# A nanobody against the helical face of an Smr domain protein

A phenylalanine stood out from one helix of the target, an Smr domain-containing protein from a Planctomycetota bacterium, beside a hydrophobic patch edged with glutamates and glutamines. The binder was a nanobody (VHH) facing this surface with its three variable loops, CDR1 to CDR3. All complexes were modelled, and every binding outcome was predicted from them rather than measured.

Target sequence: MDEQRDPSQAGRKIDLHGLRPEQALRRLFGALQTARVRGWTEVVVITGRGWGNDTGVAVLRGVVEAWLREEQARLVGVKSFSRQSHGGALDVCLRGRGEAERT

Starting nanobody: QVQLVESGGGLVQPGGSLRLSCAASGSISFYLSLGWYRQAPGEQRESVASMIFGRYMEYADSVKGRFTISRDNAKNTVALQMNSLKPEDTAVYYCHARGLEGGKLVHYWGQGTQVTVSS

Structure prediction before any mutation:
Amino acid sequence: MDEQRDPSQAGRKIDLHGLRPEQALRRLFGALQTARVRGWTEVVVITGRGWGNDTGVAVLRGVVEAWLREEQARLVGVKSFSRQSHGGALDVCLRGRGEAERT
Amino acid sequence: QVQLVESGGGLVQPGGSLRLSCAASGSISFYLSLGWYRQAPGEQRESVASMIFGRYMEYADSVKGRFTISRDNAKNTVALQMNSLKPEDTAVYYCHARGLEGGKLVHYWGQGTQVTVSS
Repeated sequence: MDEQRDPSQAGRKIDLHGLRPEQALRRLFGALQTARVRGWTEVVVITGRGWGNDTGVAVLRGVVEAWLREEQARLVGVKSFSRQSHGGALDVCLRGRGEAERT
Repeated sequence: QVQLVESGGGLVQPGGSLRLSCAASGSISFYLSLGWYRQAPGEQRESVASMIFGRYMEYADSVKGRFTISRDNAKNTVALQMNSLKPEDTAVYYCHARGLEGGKLVHYWGQGTQVTVSS
């Protein structure tokens, strides 16, 4: 009866807040490569919350979401993503180790 | 603003080699990715090889082990070395870049260079 797969699951966050968009995408891609090797099926991507008038946060979130829809994200293992309700993070679903890119 | 110009295409026999080059008007170090797509007549344009963030290389399965993408920062170019060419590699090859402009993801394309593999 071994219900825990990975006791470090609380550390599956990719923190991009405060980064310029180019830097954020570089960090995101590298972290997703690591997640794929580790076989993780979920990560949380933190882009930060703005007060609605923080254009830097809105730009970062928009760029990250646009990239997550692109072919390069699928190739690194991204299946889907959704915004968390507070808007400061994305829940990203990944193909686990052994799943092939279907499209 | 960004201009990509391909060179090095041509006619080659099966089993032969070609080297494509793409000259960029801006520093290639600034792009999120640089790479090559190809399109055969009547088919969709497909990714061939990409250099992502200057260090991660991705290749289509059909070209792995035969094609190598590389860069020359001094000449501000990205190149595609194509070895063991097959007739099914016949296509127009496009240099492609992905970058950020005004906080938005943008795509840039070259004009294309023809590669024909035929006996």

Residues were numbered sequentially along each chain, not by an antibody scheme. Each step made its swaps in the nanobody, building on the best design so far, and was compared with that design.

## CDR2 and the edges of the hydrophobic patch

The first step, p.Ser33Asn with p.Tyr56Thr, left predicted binding about the same. In CDR1, Asn33 preserved the serine's hydrogen bond to target Gln72. In CDR2, Thr56 still touched target Phe29, so that contact did not require a ring. Binder Arg98 stopped resting against Gln72. The starting design was retained.

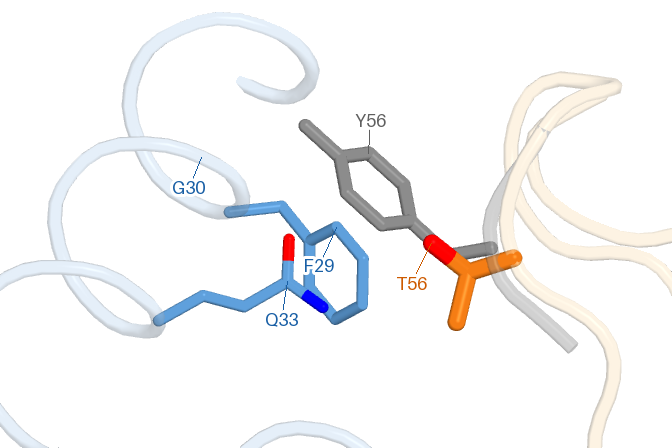
The p.Tyr56Thr swap, with the old side chain in gray, the new one in orange, and target Phe29, Gly30 and Gln33 in blue. Only one of the repeated predictions is pictured each time, with dashes for its possible hydrogen bonds; a bond that most other predictions lack is treated as absent in the text.

Together, p.Leu32Phe and p.Leu105Ala were predicted to weaken binding. Leu32 in CDR1 had lain against target Glu22 and Leu25, while Leu105 in CDR3 had covered target Ala66, Trp67 and Glu70. The variant could not be placed reliably and was dropped. Alanine may have left the patch uncovered, or phenylalanine may have crowded its neighbours.

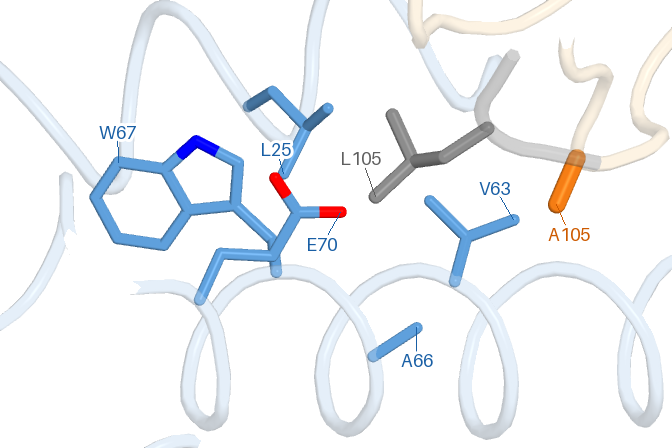
The p.Leu105Ala swap beside target Ala66, Trp67 and Glu70.

The combination of p.Phe53Tyr, p.Tyr56Trp and p.Leu105Gln was expected to reduce affinity. Phe53 in CDR2 had nestled among target Leu25, Arg26 and Phe29. No dependable complex emerged, but a hydroxyl at 53 or an amide at 105 could have been costly to bury, and tryptophan at 56 added bulk. None was kept.

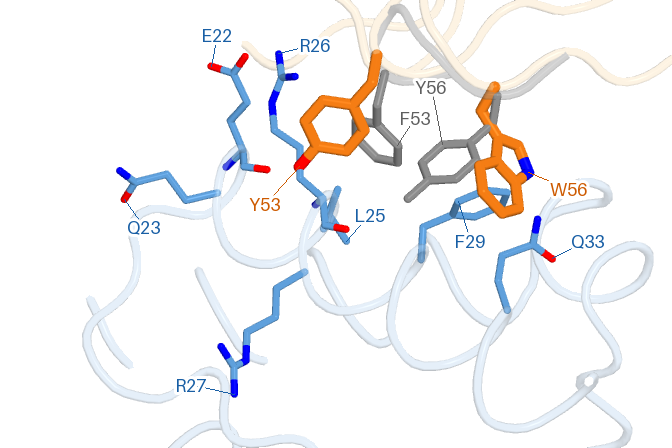
Swaps p.Phe53Tyr and p.Tyr56Trp, overlaid on the earlier pose near target Leu25, Arg26, Phe29 and Gln33.

With p.Tyr56Thr and p.Arg98Asn, predicted binding was stronger. Arg98 in CDR3 had formed a salt bridge with target Glu70 and had both touched and hydrogen-bonded to target Gln72; Asn98 retained only the hydrogen bond. Thr56 stayed on target Phe29. Elsewhere, binder Tyr37 and Ser47 reached target Glu71, and binder Glu58 met target Leu75. Shorter side chains perhaps let the nanobody's body settle closer, outweighing the lost salt bridge. Both swaps were carried forward.

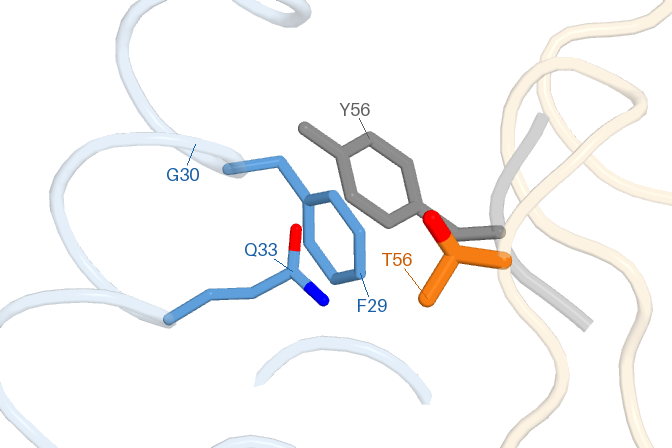
The p.Tyr56Thr swap beside target Phe29, Gly30 and Gln33.

Next, p.Phe30Asp and p.Tyr59Lys were predicted to improve binding. Tyr59 in CDR2 had only grazed target Leu75, whereas Lys59 lay against it and formed a salt bridge with target Glu71. Lysine's hydrocarbon stem and charged tip plausibly suited this mixed edge. Binder Met57 also gained Leu75, while the contacts of binder Tyr37, Ser47 and Thr56 lapsed. Binder position 30 had no stable contact in either form, though an indirect contribution remained possible. This became the best design so far.

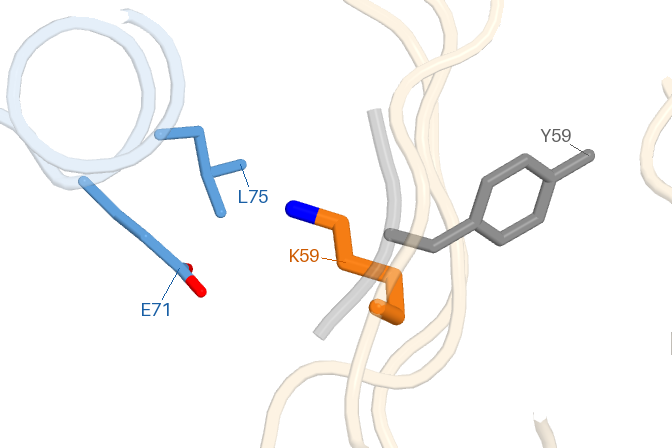
The p.Tyr59Lys swap with target Glu71 and Leu75.

## Around target Phe29 and Val63

Predicted binding was far weaker after p.Phe53Arg and p.Asn98Asp. The modelling gave no trustworthy arrangement, and the pair was discarded. Arginine put a charge where the ring had met target Leu25, Arg26 and Phe29, possibly repelling Arg26. Aspartate replaced the amide bonded to target Gln72 and may have been repelled by target Glu70.

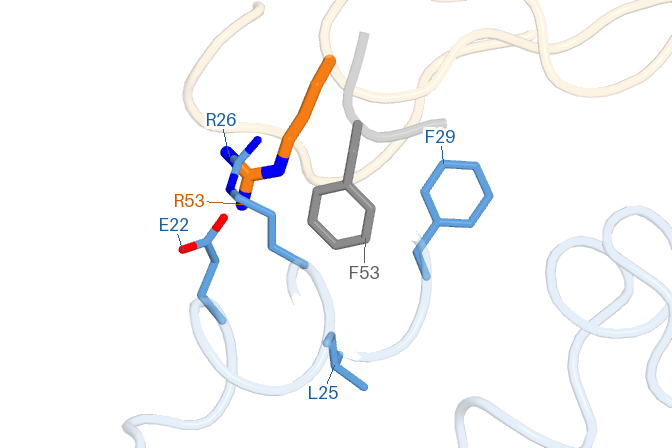
The p.Phe53Arg swap, overlaid on the earlier pose near target Leu25, Arg26 and Phe29.

The neighbouring swaps p.Ile52Gln and p.Phe53Ser were predicted to impair binding. Binder Ile52 had touched target Phe29 and Gln72; Gln52 kept Phe29 and reached target Trp67, hydrogen-bonding to it. Ser53 held Phe29 but lost target Leu25 and Arg26. Binder Leu32 picked up Leu25, while binder Ser33 lost its bond to Gln72. The new contacts apparently did not repay these losses, and neither swap was kept.

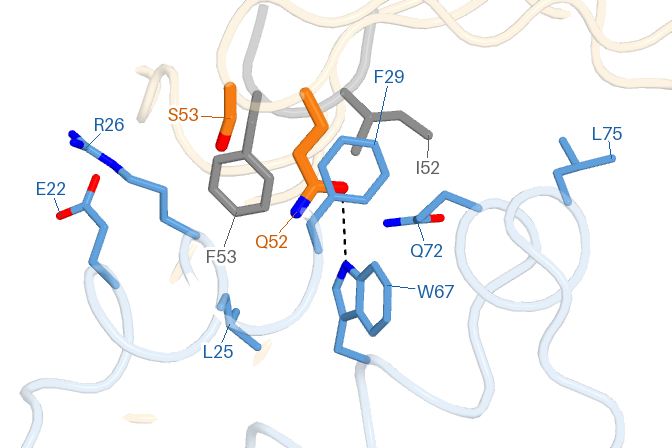
Swaps p.Ile52Gln and p.Phe53Ser among target Leu25, Arg26, Phe29, Trp67 and Gln72.

A step combining p.Ile52Gln, p.Leu100Ile and p.Gly103Tyr was expected to reduce affinity sharply. In CDR3, Leu100 had fitted among target Pro21, Glu22, Leu25 and Val63, and Gly103 had skimmed target Val59 and Val63. Altered branching or a bulky ring may have disturbed the loop, but without a credible complex no single swap could be blamed. All were set aside.

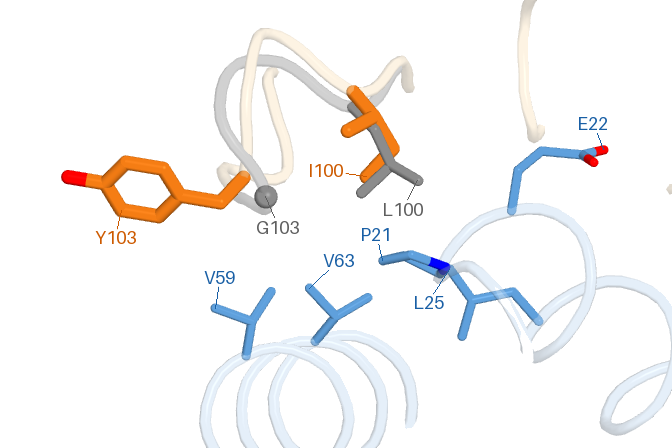
Swaps p.Leu100Ile and p.Gly103Tyr, overlaid on the earlier pose near target Pro21, Leu25, Val59 and Val63.

With p.Leu100Met and p.Leu105Phe, predicted binding was weaker. Binder Met100 touched only target Val63, giving up Pro21, Glu22 and Leu25. Binder Phe105 kept the leucine's partners and added target Leu25. Both replacements were hydrophobic, which suggested that shape mattered here too. The leucines stayed.

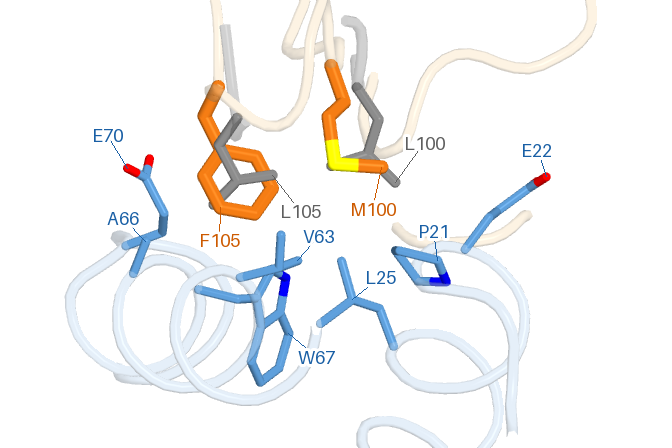
Swaps p.Leu100Met and p.Leu105Phe with target Pro21, Leu25, Val63, Ala66 and Trp67.

Jointly, p.Leu34Ile, p.Gly99Arg and p.Gly103Glu were predicted to strengthen binding. Glu103 rested on target Val59, which glycine had hardly reached, probably using the hydrocarbon part of its side chain. Binder positions 34 and 99 made no lasting contact before or after, though they might have shaped the loops. Binder Ser47 regained target Glu71, while binder Lys59 came near the similarly charged target Arg74. All three swaps entered the best design so far.

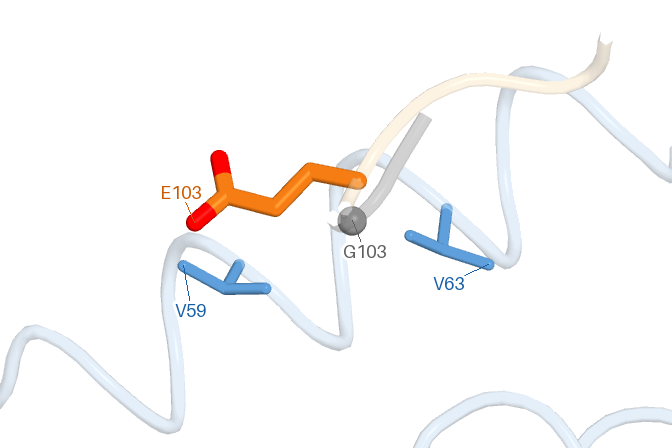
The p.Gly103Glu swap beside target Val59 and Val63.

## Between target Leu25 and Gln72

The pair p.Ser33Asn and p.Leu100Ile was predicted to weaken binding. Ser33 had both leaned on and hydrogen-bonded to target Gln72, which Asn33 merely brushed. Binder Asn98 also lost its bond to Gln72, and binder Arg55 left target Gln33. Ile100 retained all of leucine's partners, so its own contacts did not explain the result; the loosened polar contacts might have. The pair was not adopted.

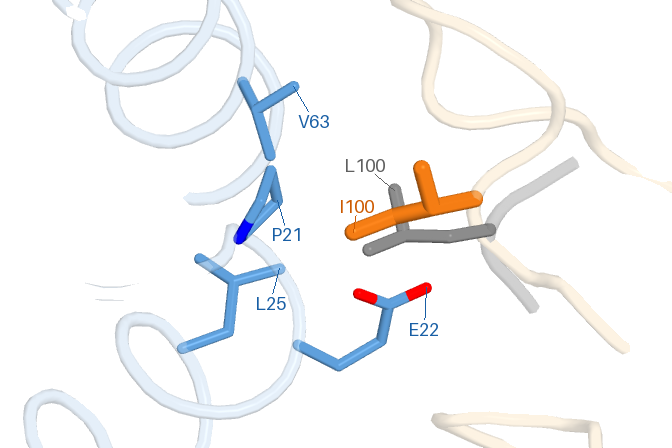
The p.Leu100Ile swap among target Pro21, Glu22, Leu25 and Val63.

After p.Phe53Val and p.Leu105Gly, predicted binding was much weaker. No reliable placement was found, and the variant was dropped. Valine probably could not span target Leu25, Arg26 and Phe29 as the ring had, and glycine offered no side chain to target Ala66, Trp67 and Glu70.

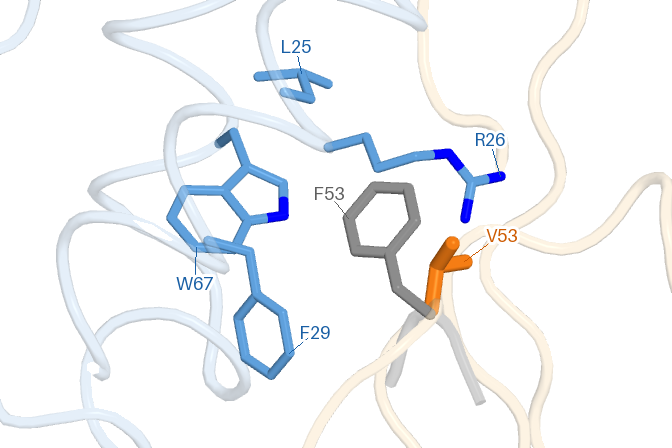
The p.Phe53Val swap, overlaid on the earlier pose near target Leu25, Arg26, Phe29 and Trp67.

Swaps p.Phe53Asp and p.Glu103Tyr were expected to reduce affinity greatly. The complex was too uncertain for its contacts to be read. Burying a carboxylate against target Leu25 and Phe29 would likely have been costly, even with target Arg26 nearby, and tyrosine may have fitted poorly at target Val59. Neither was retained.

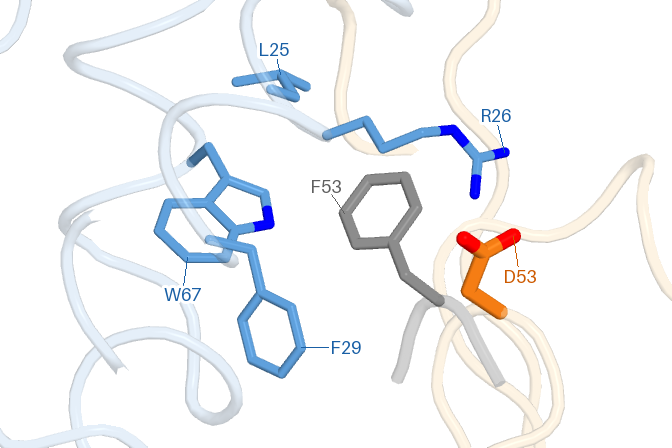
The p.Phe53Asp swap, overlaid on the earlier pose beside target Leu25, Arg26, Phe29 and Trp67.

Introducing p.Ile52Tyr with p.Phe53Met was predicted to impair binding severely. Tyr52 kept target Phe29 and Gln72, left Leu75, and gained contact and a hydrogen bond with target Trp67. Met53 held target Leu25 and Arg26 but lost Phe29, which binder Met57 now touched. Binder Arg55 lost target Gln33, and binder Asn98 its bond to Gln72. A ring at 52 seemed no substitute for one at 53, and the best design so far stood.

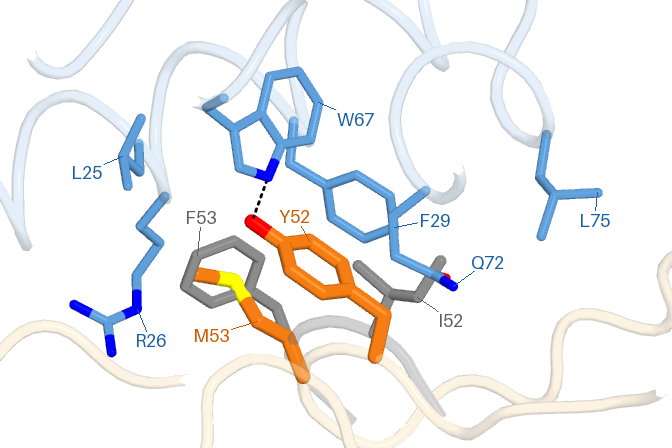
Swaps p.Ile52Tyr and p.Phe53Met among target Leu25, Arg26, Phe29, Trp67 and Gln72.

The step pairing p.Ser33Asn with p.Ile52Ser was expected to enhance affinity. Asn33 touched target Gln72 without the serine's hydrogen bond, and Ser52 kept target Phe29 while releasing Gln72 and Leu75. Their binder neighbours gained, however: Phe53 reached target Trp67, and Met57 spread onto Phe29 and Gln72. Binder Lys59 moved away from target Arg74 and Leu75, and binder Leu105 left Trp67. A small residue at 52 may have made room for the larger hydrophobic side chains nearby. Both swaps were carried forward.

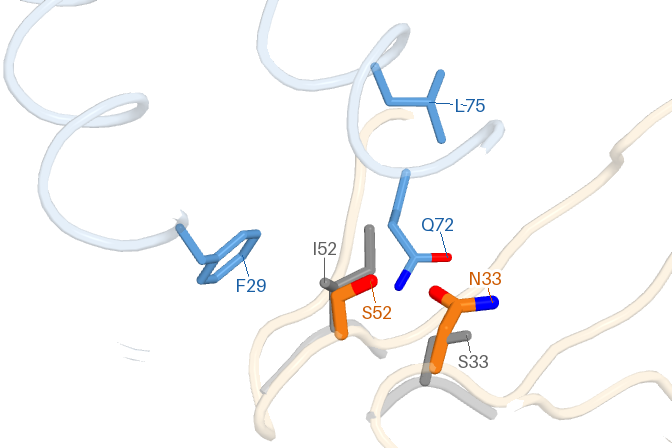
Swaps p.Ile52Ser and p.Ser33Asn with target Phe29, Gln72 and Leu75.

## The rim at target Pro21 and Glu22

Predicted binding was weaker with p.Ser52Asn and p.Leu100Val. Val100 still met target Pro21 and Glu22 but lost Leu25 and Val63, presumably being too short. Asn52 added contact with target Gln72 and binder Leu105 regained target Trp67, while binder Asn98 lost a hydrogen bond to target Glu70. The swaps were discarded.

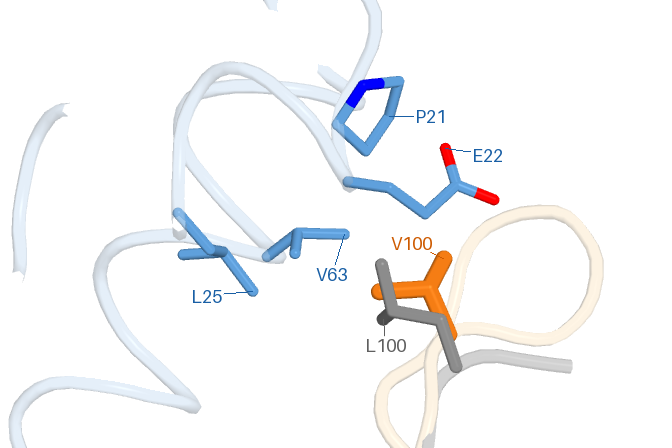
The p.Leu100Val swap among target Pro21, Glu22, Leu25 and Val63.

Combining p.Leu32Asn with p.Glu103Gly left expected affinity essentially unchanged. Leu32 had rested on target Glu22, whereas Asn32 only brushed target Leu25 and Gln72. Gly103 returned to skimming target Val59 and Val63. Binder Leu105 recovered target Trp67, but binder Met57 lost Gln72 and binder Asn98 its bond to target Glu70. Neither replaced side chain appeared essential, yet the best design so far was kept as it was.

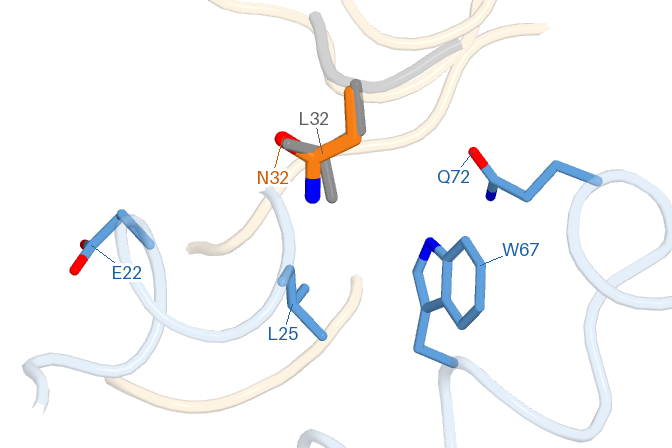
The p.Leu32Asn swap near target Glu22, Leu25, Trp67 and Gln72.

## The whole interface

The best design overall came from the step pairing p.Ser33Asn with p.Ile52Ser. It also carried p.Phe30Asp, p.Leu34Ile, p.Tyr56Thr, p.Tyr59Lys, p.Arg98Asn, p.Gly99Arg and p.Gly103Glu. Its interface was modelled with confidence, and its predicted binding was far stronger than at the start.

Final nanobody: QVQLVESGGGLVQPGGSLRLSCAASGSISDYLNIGWYRQAPGEQRESVASMSFGRTMEKADSVKGRFTISRDNAKNTVALQMNSLKPEDTAVYYCHANRLEGEKLVHYWGQGTQVTVSS

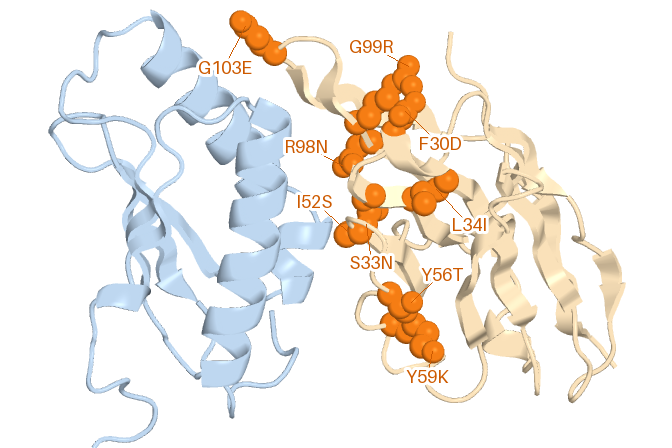
The final complex, with the target in pale blue, the binder in pale orange, and side chains that differ from the start as orange spheres.

The predictions favored a hydrophobic core of binder residues: phenylalanine at 53 against target Leu25, Arg26, Phe29 and Trp67; leucine at 100 against target Pro21, Glu22, Leu25 and Val63; and leucine at 105 against target Ala66 and Glu70. Every variant that altered one of these had weaker predicted binding, although each carried other swaps too. Beside them, a small serine at 52 was favored in company with Asn33, with binder Met57 covering target Phe29, Gln72 and Leu75.

Around that core, the favored design used polar side chains. Binder Asn98 hydrogen-bonded to target Glu70 and Gln72, binder His107 to Glu70, and binder Arg55 to target Gln33. The predictions argued against charged, polar or smaller residues at 53, against reshaping the leucines at 100 and 105, and, more tentatively, against bulky rings at 52 or 103.